# Tuning a nanobody against an archaeal CRM domain

The starting design is a 126-residue nanobody with no settled predicted position on its target, a CRM domain-containing protein from Archaea. All structures here are computed, and every effect on binding is a judgment drawn from a prediction model's rating of the interface, with nothing measured.

Target sequence: MVEHSLHIQLGKNGVTDNFIETLKLHFKNHGVVRISVLKSATRDKTELKKWCERILSGLGKNYTIKTIGYTVIVKKWRKDVRK

Starting nanobody: QVQLVESGGGLVQAGGSLRLSCAASGRTFNIRIMGWYRQAPGKQRELVAAINSDGSTKYGDFVKGRFTISRGNAKNTVYLQMNSLSVEDTAVYYCAASLISDDDGINPDADDYFYWGQGTQVTVSS

The predicted pose of the binder on its target:
């Protein structure tokens, strides 16, 4: 099965419990989710990183996050990831 | 949840060397950047050195090639080799970690780091 990334947006409501639950559902069928952070949400890099921390806390230890500008890339790994 | 523990600080004569170590525990797979900051009395915390998960590094301008950051094999330990120390290097040295990588390079701003050790004192005598 070829995994395809999903592109979603993060708006002014920020990283809510509902946003995290939506991410969990997306990761049932996707290995990577790309989140475009809208200008209306934030352009403060420190706030962006705090939101990324909240996402990681909600998803779990087998996920990683990187940022490219104001795009947040969340990747799901197998449980035996050792990097 | 990441815990950071520094070691290796102490008293050293000018011109000498020290090697600082920082061991991370907890969600260590998620750590993307580890680094060292220092703070002398009355001064703001400043970047000494940081290393990204891709191996790229950044040093504070005052380092001038004297210090080297490196990572242990398990990637949850970082080292700071400090050579040619001078009195101006006297400070508390803090280990810091970020779970978020950034393709814009390593940001020197300490506010981007949410996990910190307790600090280790380095004192350089003349």
């Amino acid at each position: 099965m070829v995994e395809h990334s999903l592109h979603i947006q993060l708006g002014k409501n920020g990283v809510t419990d509902n946003f995290i639950e939506t991410l969990k559902l997306h990761f049932k069928n996707h290995g990577v989710v790309r989140i475009s952070v809208l200008k209306s949400a934030t352009r403060d890099k420190t706030e962006l990183k705090k939101w990324c921390e909240r996402i990681l806390s909600g998803l779990g230890k087998n996920y990683t996050i990187k940022t490219i500008g104001y795009t947040v890339i969340v990747k799901k790994w197998r449980k035996d990831v050792r990097k | 949840q990441v815990q950071l523990v520094e070691s290796g600080g102490g008293l050293v004569q000018a011109g000498g060397s020290l090697r600082l170590s920082c061991a991370a525990s907890g969600r260590t797979f998620n750590i993307r950047i580890m680094g060292w900051y220092r703070q002398a009395p009355g001064k703001q915390r400043e970047l000494v050195a940081a290393i990204n998960s891709d191996g790229s590094t950044k040093y504070g301008d005052f380092v001038k090639g004297r210090f080297t950051i490196s990572r242990g094999n398990a990637k949850n330990t970082v080292y700071l080799q400090m050579n040619s120390l001078s009195v101006e290097d006297t400070a508390v040295y803090y280990c810091a970690a970020s779970l978020i990588s950034d393709d814009d390079g390593i940001n020197p701003d300490a506010d981007d780091y949410f996990y910190w050790g307790q600090g280790t004192q380095v004192t350089v005598s003349s």

Residues are numbered sequentially along each chain, without an antibody numbering scheme. Each mutant is built on and compared with the best design so far, called the reference.

## The binder's loops and the target's helical face

Asn107Ser, in the binder's CDR3 loop, scores above the starting design and becomes the reference. Where the asparagine had no reliable placement, the smaller serine just grazes target Lys49. So faint a contact does not explain the gain.

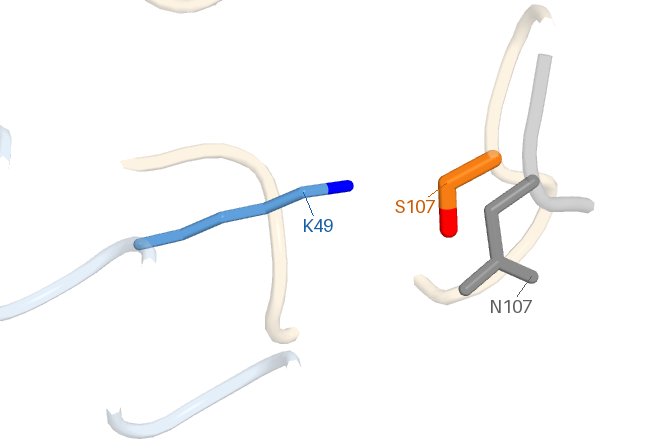
Binder Asn107Ser beside target Lys49, with the old side chain in gray, the new one in orange and the target in blue. Here and below, any dashes link polar atoms that lie close in one sampled model; the text follows the consensus of the predictions, so the two can differ.

Arg32Gln in CDR1, together with Asp102Ile and Phe114His in CDR3, outperforms the reference in silico by a wide margin, and all three are carried forward. Binder Arg32 only brushes target Thr64, whereas Gln32 rests against target Lys66. Binder Ile102 gives up the aspartate's salt bridge to target Lys45 and hydrogen bond to Thr67, and lies against Lys49 instead. Binder Phe114 leans on target Lys49, Lys50 and Glu53, while His114 hydrogen-bonds to Glu53, touches Leu56 and makes a backbone hydrogen bond to Lys61.

The pose also shifts. Binder Arg27 loses its contacts with target Leu56, Gly60 and Lys61. Binder Leu99 now meets target Lys61 and pairs backbone to backbone with Ile65, and binder Ile100 reaches target Glu53. This mutant alone cannot divide the credit among its substitutions.

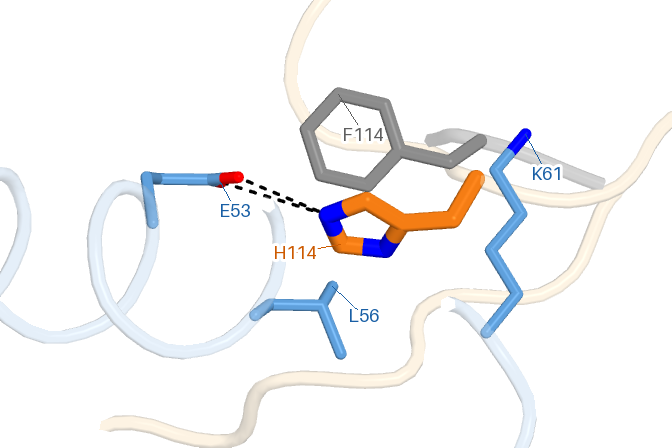
Binder Phe114His with target Glu53, Leu56 and Lys61, the old binder overlaid on the new pose.

## CDR3 across strand and helix

Asp103Glu, in CDR3, scores far below the reference. The aspartate forms a salt bridge with target Lys45 and hydrogen bonds with Thr67 and the backbone of Gly69, around the end of a target strand. With glutamate, the binder has no dependable pose. Since the charge is unchanged, the likely problem is that an extra methylene puts the carboxylate out of register with these partners.

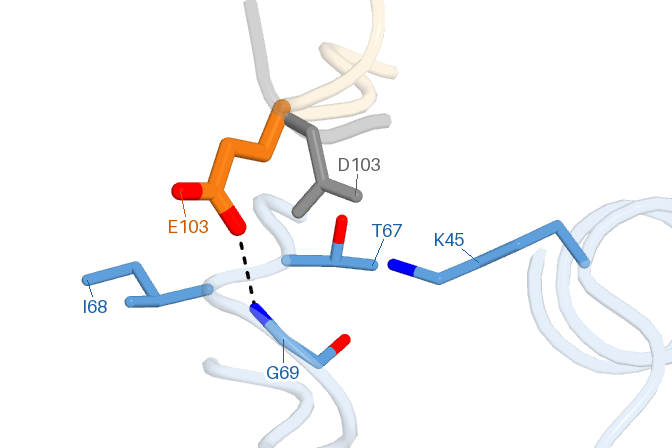
Binder Asp103Glu with target Lys45, Thr67, Ile68 and Gly69.

His114Phe restores the starting residue and underperforms badly in silico. Histidine's contacts with target Glu53, Leu56 and Lys61 give way to an uncertain placement of the whole binder. Phenylalanine keeps a flat ring but lacks nitrogens for hydrogen bonding to Glu53, a plausible cause. This single reversal shows that His114 matters to the reference's predicted interface.

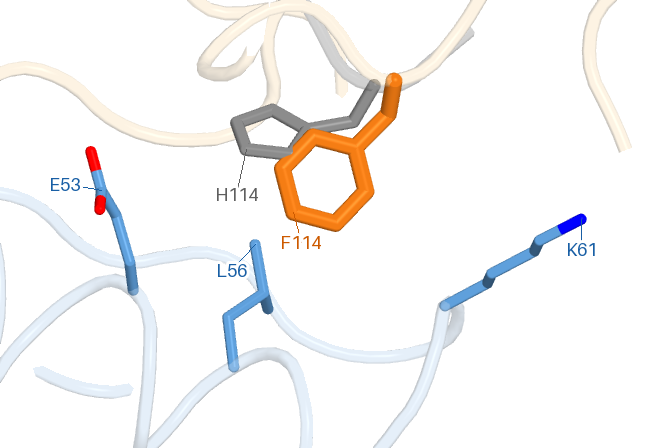
Binder His114Phe with target Glu53, Leu56 and Lys61.

With Asp104Val, the design falls far below the reference. The aspartate only skims target Lys66, yet the valine mutant cannot be placed reliably. That light contact says little, though a negative charge near the lysine, or aspartate's ease in forming turns, may contribute.

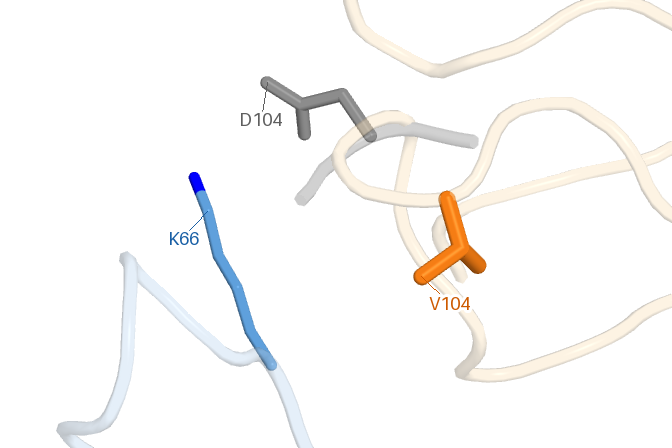
Binder Asp104Val near target Lys66, overlaid on the reference pose.

Ser107Thr adds a methyl group and scores far below the reference. Both residues make only glancing contact with target Lys49, and the differences appear elsewhere. Binder Asp103 gains packing against target Thr67 and Ile68, and binder Asp104 against target Lys45. However, binder His114 loses its hydrogen bond to target Glu53, and binder Tyr115 its packing against target Lys61. The branched threonine may reshape CDR3 at the expense of the loop's far end.

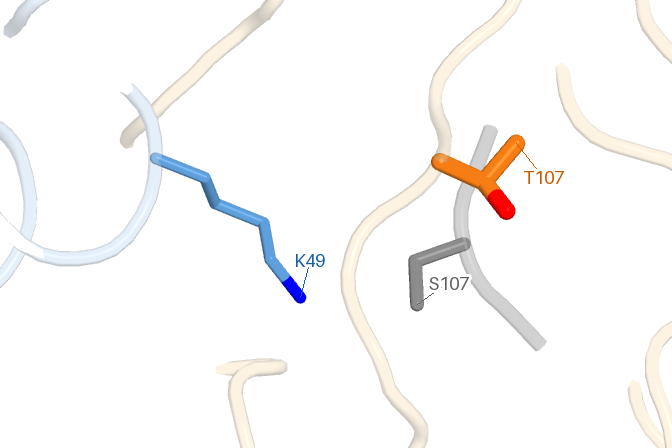
Binder Ser107Thr beside target Lys49.

Ile100Trp, also in CDR3, greatly underperforms the reference in silico. Isoleucine nestles against Cys52, Glu53 and Leu56 on the target's helical face, whereas tryptophan leaves the complex without a clear arrangement. The indole is probably a poor match for a patch that suits a compact aliphatic group.

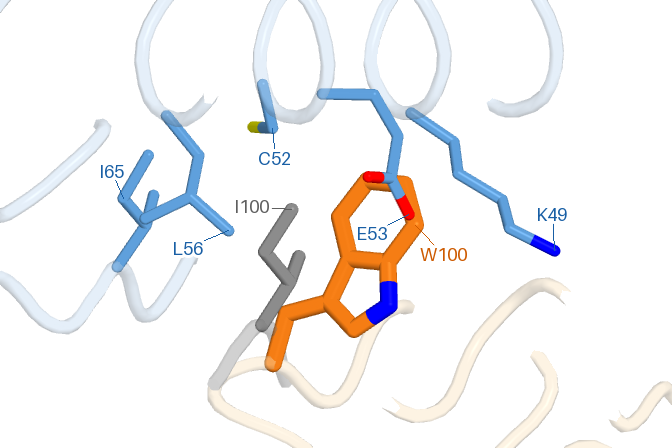
Binder Ile100Trp overlaid on the reference pose, with target Lys49, Cys52, Glu53, Leu56 and Ile65.

The Asp103Pro mutant lands far below the reference. No trustworthy pose remains to replace the aspartate's bonds to target Lys45, Thr67 and Gly69. Proline removes both the carboxylate and the backbone NH, and it constrains the loop. Taken with the glutamate result, this suggests a need for aspartate's particular geometry.

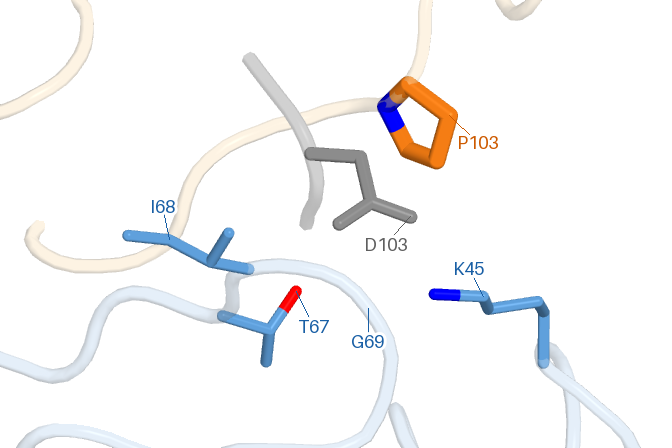
Binder Asp103Pro overlaid on the reference pose, with target Lys45, Thr67, Ile68 and Gly69.

Asp112Tyr, later in CDR3, scores below the reference. The aspartate forms a salt bridge with target Lys49 but also lies near the like-charged Glu53. Tyrosine rests against both, while binder Ile102 gains packing with target Thr67, and binder Asp103 with target Thr67 and Ile68. The salt bridge appears to be worth more than the added packing and the relief from repulsion.

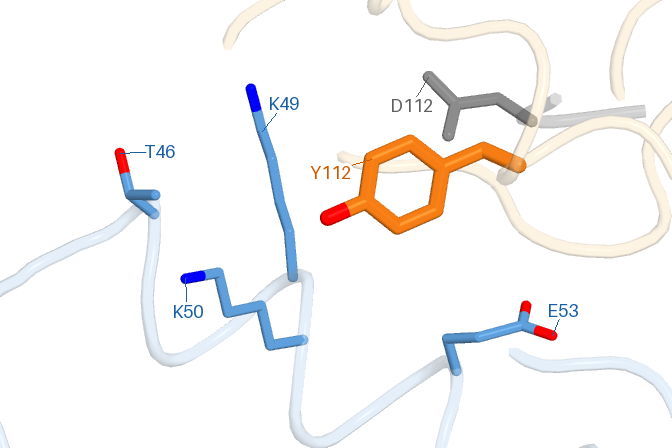
Binder Asp112Tyr with target Thr46, Lys49, Lys50 and Glu53.

## The packing surfaces of CDR1 and CDR3

Combining Phe29Leu in CDR1 with Ile100Ala and Tyr115Phe in CDR3 puts the design far below the reference. In the reference, binder Phe29 lies against target Thr64 and Trp77, and binder Ile100 covers the helical patch. Binder Tyr115 rests on target Lys61 and hydrogen-bonds to its backbone. The mutant, whose placement is uncertain, trims the first two side chains and removes the tyrosine's hydroxyl. Any of these losses could be responsible.

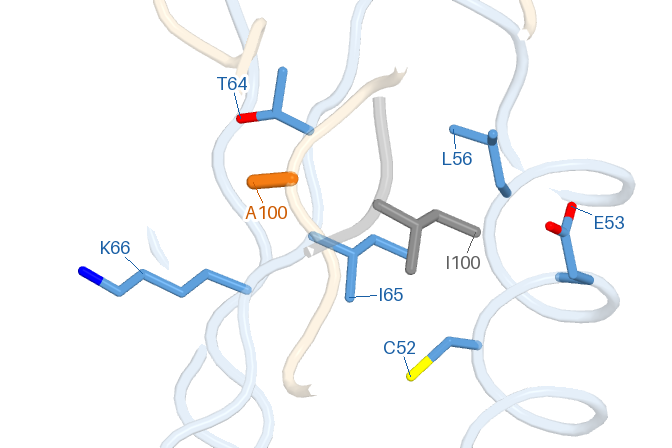
Binder Ile100Ala overlaid on the reference pose, with target Cys52, Glu53, Leu56, Thr64, Ile65 and Lys66.

A mutant carrying Thr28Ser, Phe29Leu and Asp103Leu underperforms heavily in silico. Binder Thr28 only brushes target Trp77 and Arg78, while binder Phe29 and Asp103 make fuller contacts, and the mutant finds no convincing pose. Leucine cannot reproduce the aspartate's side-chain bonds, which makes position 103 a suspect, although the CDR1 changes cannot be cleared.

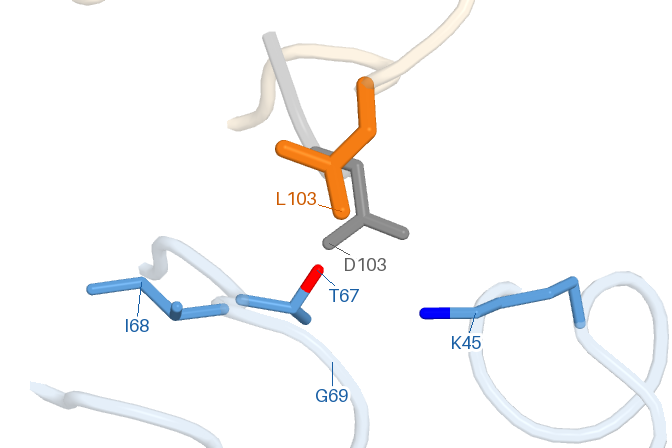
Binder Asp103Leu overlaid on the reference pose, with target Lys45, Thr67, Ile68 and Gly69.

Leu99Ile, an exchange of isomers in CDR3, scores far below the reference. Leucine packs against target Leu56 and Lys61 while its backbone pairs with Ile65. With isoleucine, the binder's position becomes unclear. Moving the branch closer to the main chain may spoil the packing or the pairing, so hydrophobicity alone seems insufficient.

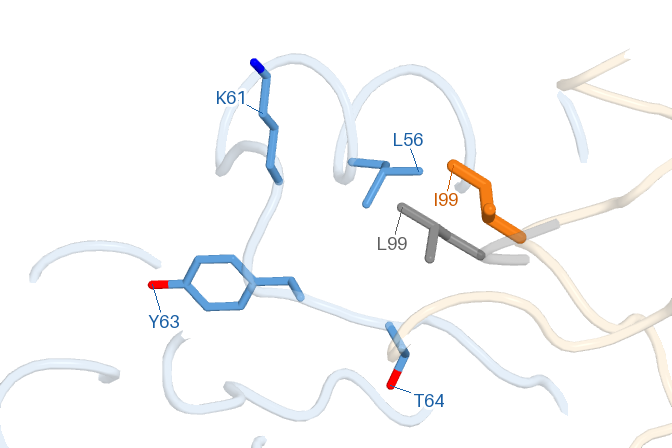
Binder Leu99Ile with target Leu56, Lys61, Tyr63 and Thr64.

Leu99Phe, Ile100Phe and Asp112Phe together come out far below the reference. They put rings in place of the aliphatic side chains around target Leu56 and remove the charge that pairs with target Lys49. No reliable pose results, and crowding cannot be separated from loss of the salt bridge as a possible cause.

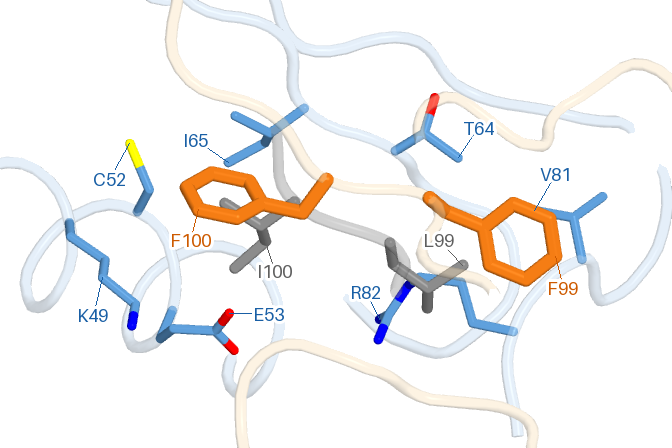
Binder Ile100Phe and Leu99Phe with target residues including Lys49, Cys52, Glu53, Thr64 and Ile65.

Gln32Lys, combined with the reversals Ile102Asp and Ser107Asn, underperforms by a large margin in silico. The reference has binder Gln32 against target Lys66, and binder Ile102 and, faintly, Ser107 against target Lys49. The mutant has no settled placement. A lysine beside target Lys66 could be repelled, but either reversal might also account for the drop.

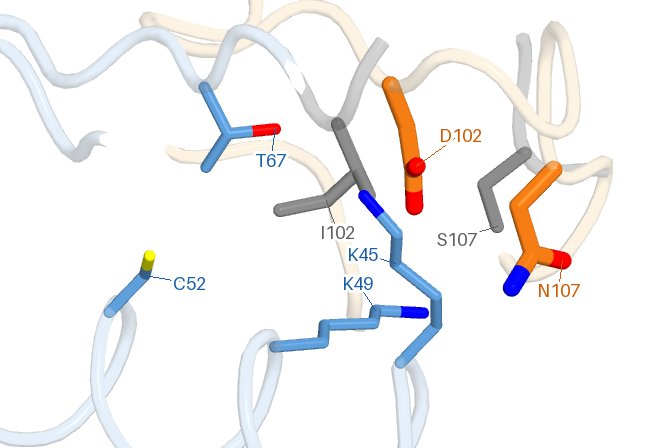
Binder Ile102Asp and Ser107Asn overlaid on the reference pose, with target Lys45, Lys49, Cys52 and Thr67.

With Leu99Trp, Asp112Trp and His114Arg, the design scores far below the reference. The replaced residues supply packing against target Leu56, the salt bridge to Lys49 and the hydrogen bond to Glu53. Arginine could in principle pair with that glutamate, but this bulkier set yields no dependable complex, and the individual effects remain unknown.

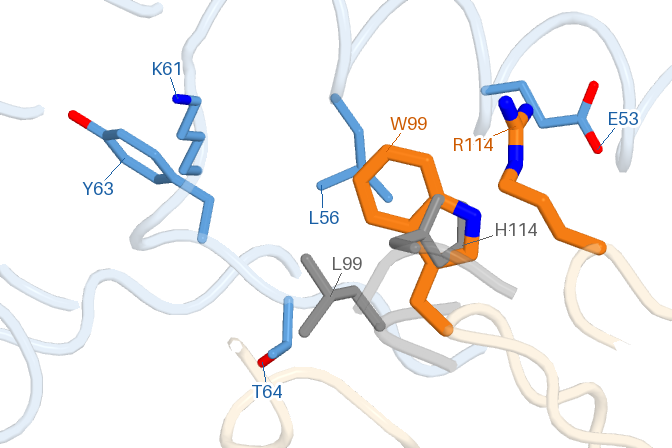
Binder Leu99Trp and His114Arg with target Glu53, Leu56, Lys61, Tyr63 and Thr64.

## The rim and its neighboring contacts

Gly26Ala, in CDR1, outperforms the reference in silico and is carried forward. Like the glycine, the alanine just grazes target Asp80, but nearby binder Phe29 gains packing against target Asn62. Alanine restricts the backbone more than glycine does, so the benefit may come from steadying CDR1.

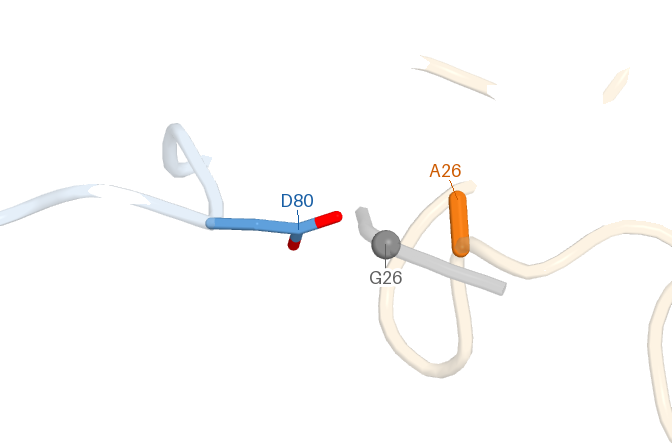
Binder Gly26Ala beside target Asp80.

Ala110Asp, in CDR3, scores about level with the new reference and is not kept. Neither residue holds a lasting contact with the target. A salt bridge that this reference makes between binder Asp104 and target Lys66 disappears without evident cost, suggesting that the earlier Asp104Val result involves more than that pairing.

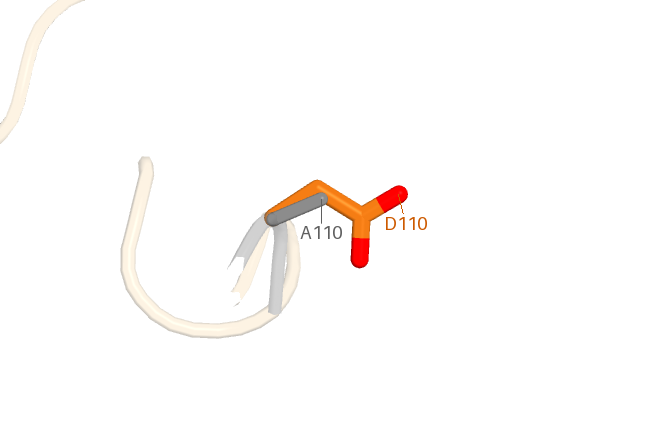
Binder Ala110Asp, with no target residue close enough to draw.

The combination of Phe29Trp, Asp103Leu and Ser107Trp falls far below the reference. It enlarges the ring that sits against target Asn62, Thr64 and Trp77, removes the carboxylate facing Lys45, and adds bulk near Lys49. The binder can no longer be placed with confidence. This agrees with the earlier sensitivity of binder positions 103 and 107 but isolates neither.

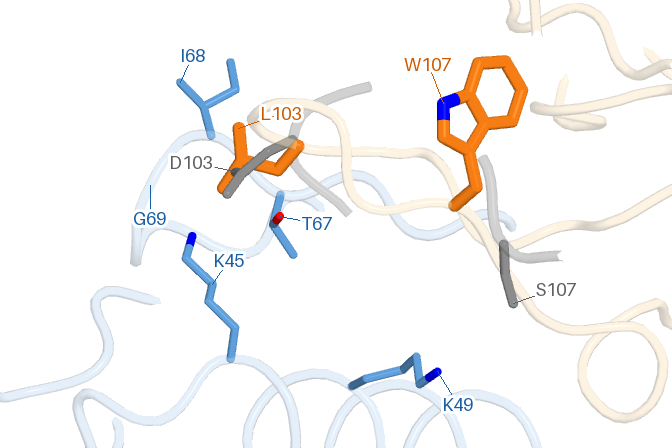
Binder Asp103Leu and Ser107Trp overlaid on the reference pose, with target Lys45, Lys49, Thr67, Ile68 and Gly69.

Pro108Asp roughly matches the reference in silico, so the proline stays. Neither side chain touches the target consistently, and this part of CDR3 does not seem to depend on proline's rigidity.

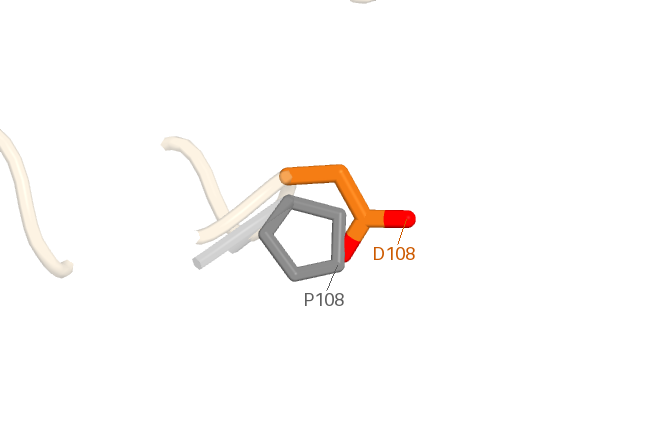
Binder Pro108Asp, with no target residue near enough to show.

## The interface as a whole

The best design carries Gly26Ala, Arg32Gln, Asp102Ile, Asn107Ser and Phe114His. It scores far above the start, and its interface is predicted with moderate confidence.

Final nanobody: QVQLVESGGGLVQAGGSLRLSCAASARTFNIQIMGWYRQAPGKQRELVAAINSDGSTKYGDFVKGRFTISRGNAKNTVYLQMNSLSVEDTAVYYCAASLISIDDGISPDADDYHYWGQGTQVTVSS

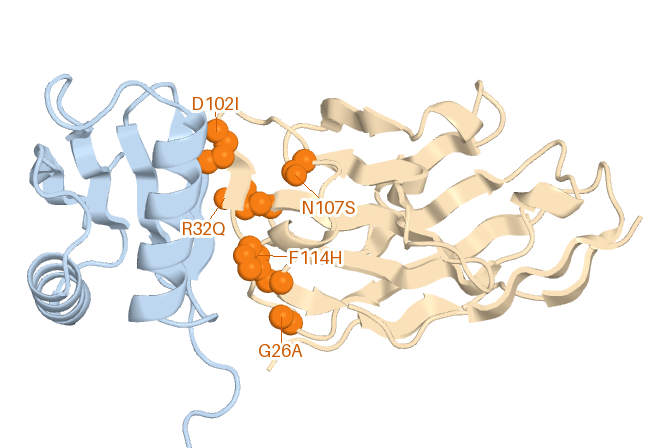
The final complex, with the target in pale blue, the binder in pale orange and side chains that differ from the start as orange spheres.

The predictions favor a CDR3 that pairs with the target's strand, joining the backbones of binder Leu99, Ser101 and Asp103 to those of target Ile65 and Thr67. Beside this pairing, they favor closely fitted aliphatic side chains: leucine at binder position 99 and isoleucine at 100, around target Cys52 and Leu56. In CDR1, Phe29 and Asn30 rest on target Trp77, and alanine is preferred to glycine at binder position 26.

The target's charged residues call for well-placed polar partners. The favored choices are aspartate at binder position 103 for target Lys45, aspartate at 112 for target Lys49, and histidine at 114 for target Glu53. Binder Gln32, Ile102 and Tyr115 lie along target lysines, though none is tested alone.

The predictions discourage extra bulk at binder position 100, a longer or uncharged side chain at 103, and aromatic replacement of Asp112. They also disfavor the beta-branched residues tried at 99, 104 and 107, where leucine, aspartate and a small serine are preferred. Binder positions 108 and 110, which lack steady target contacts, accept aspartate with no predicted gain.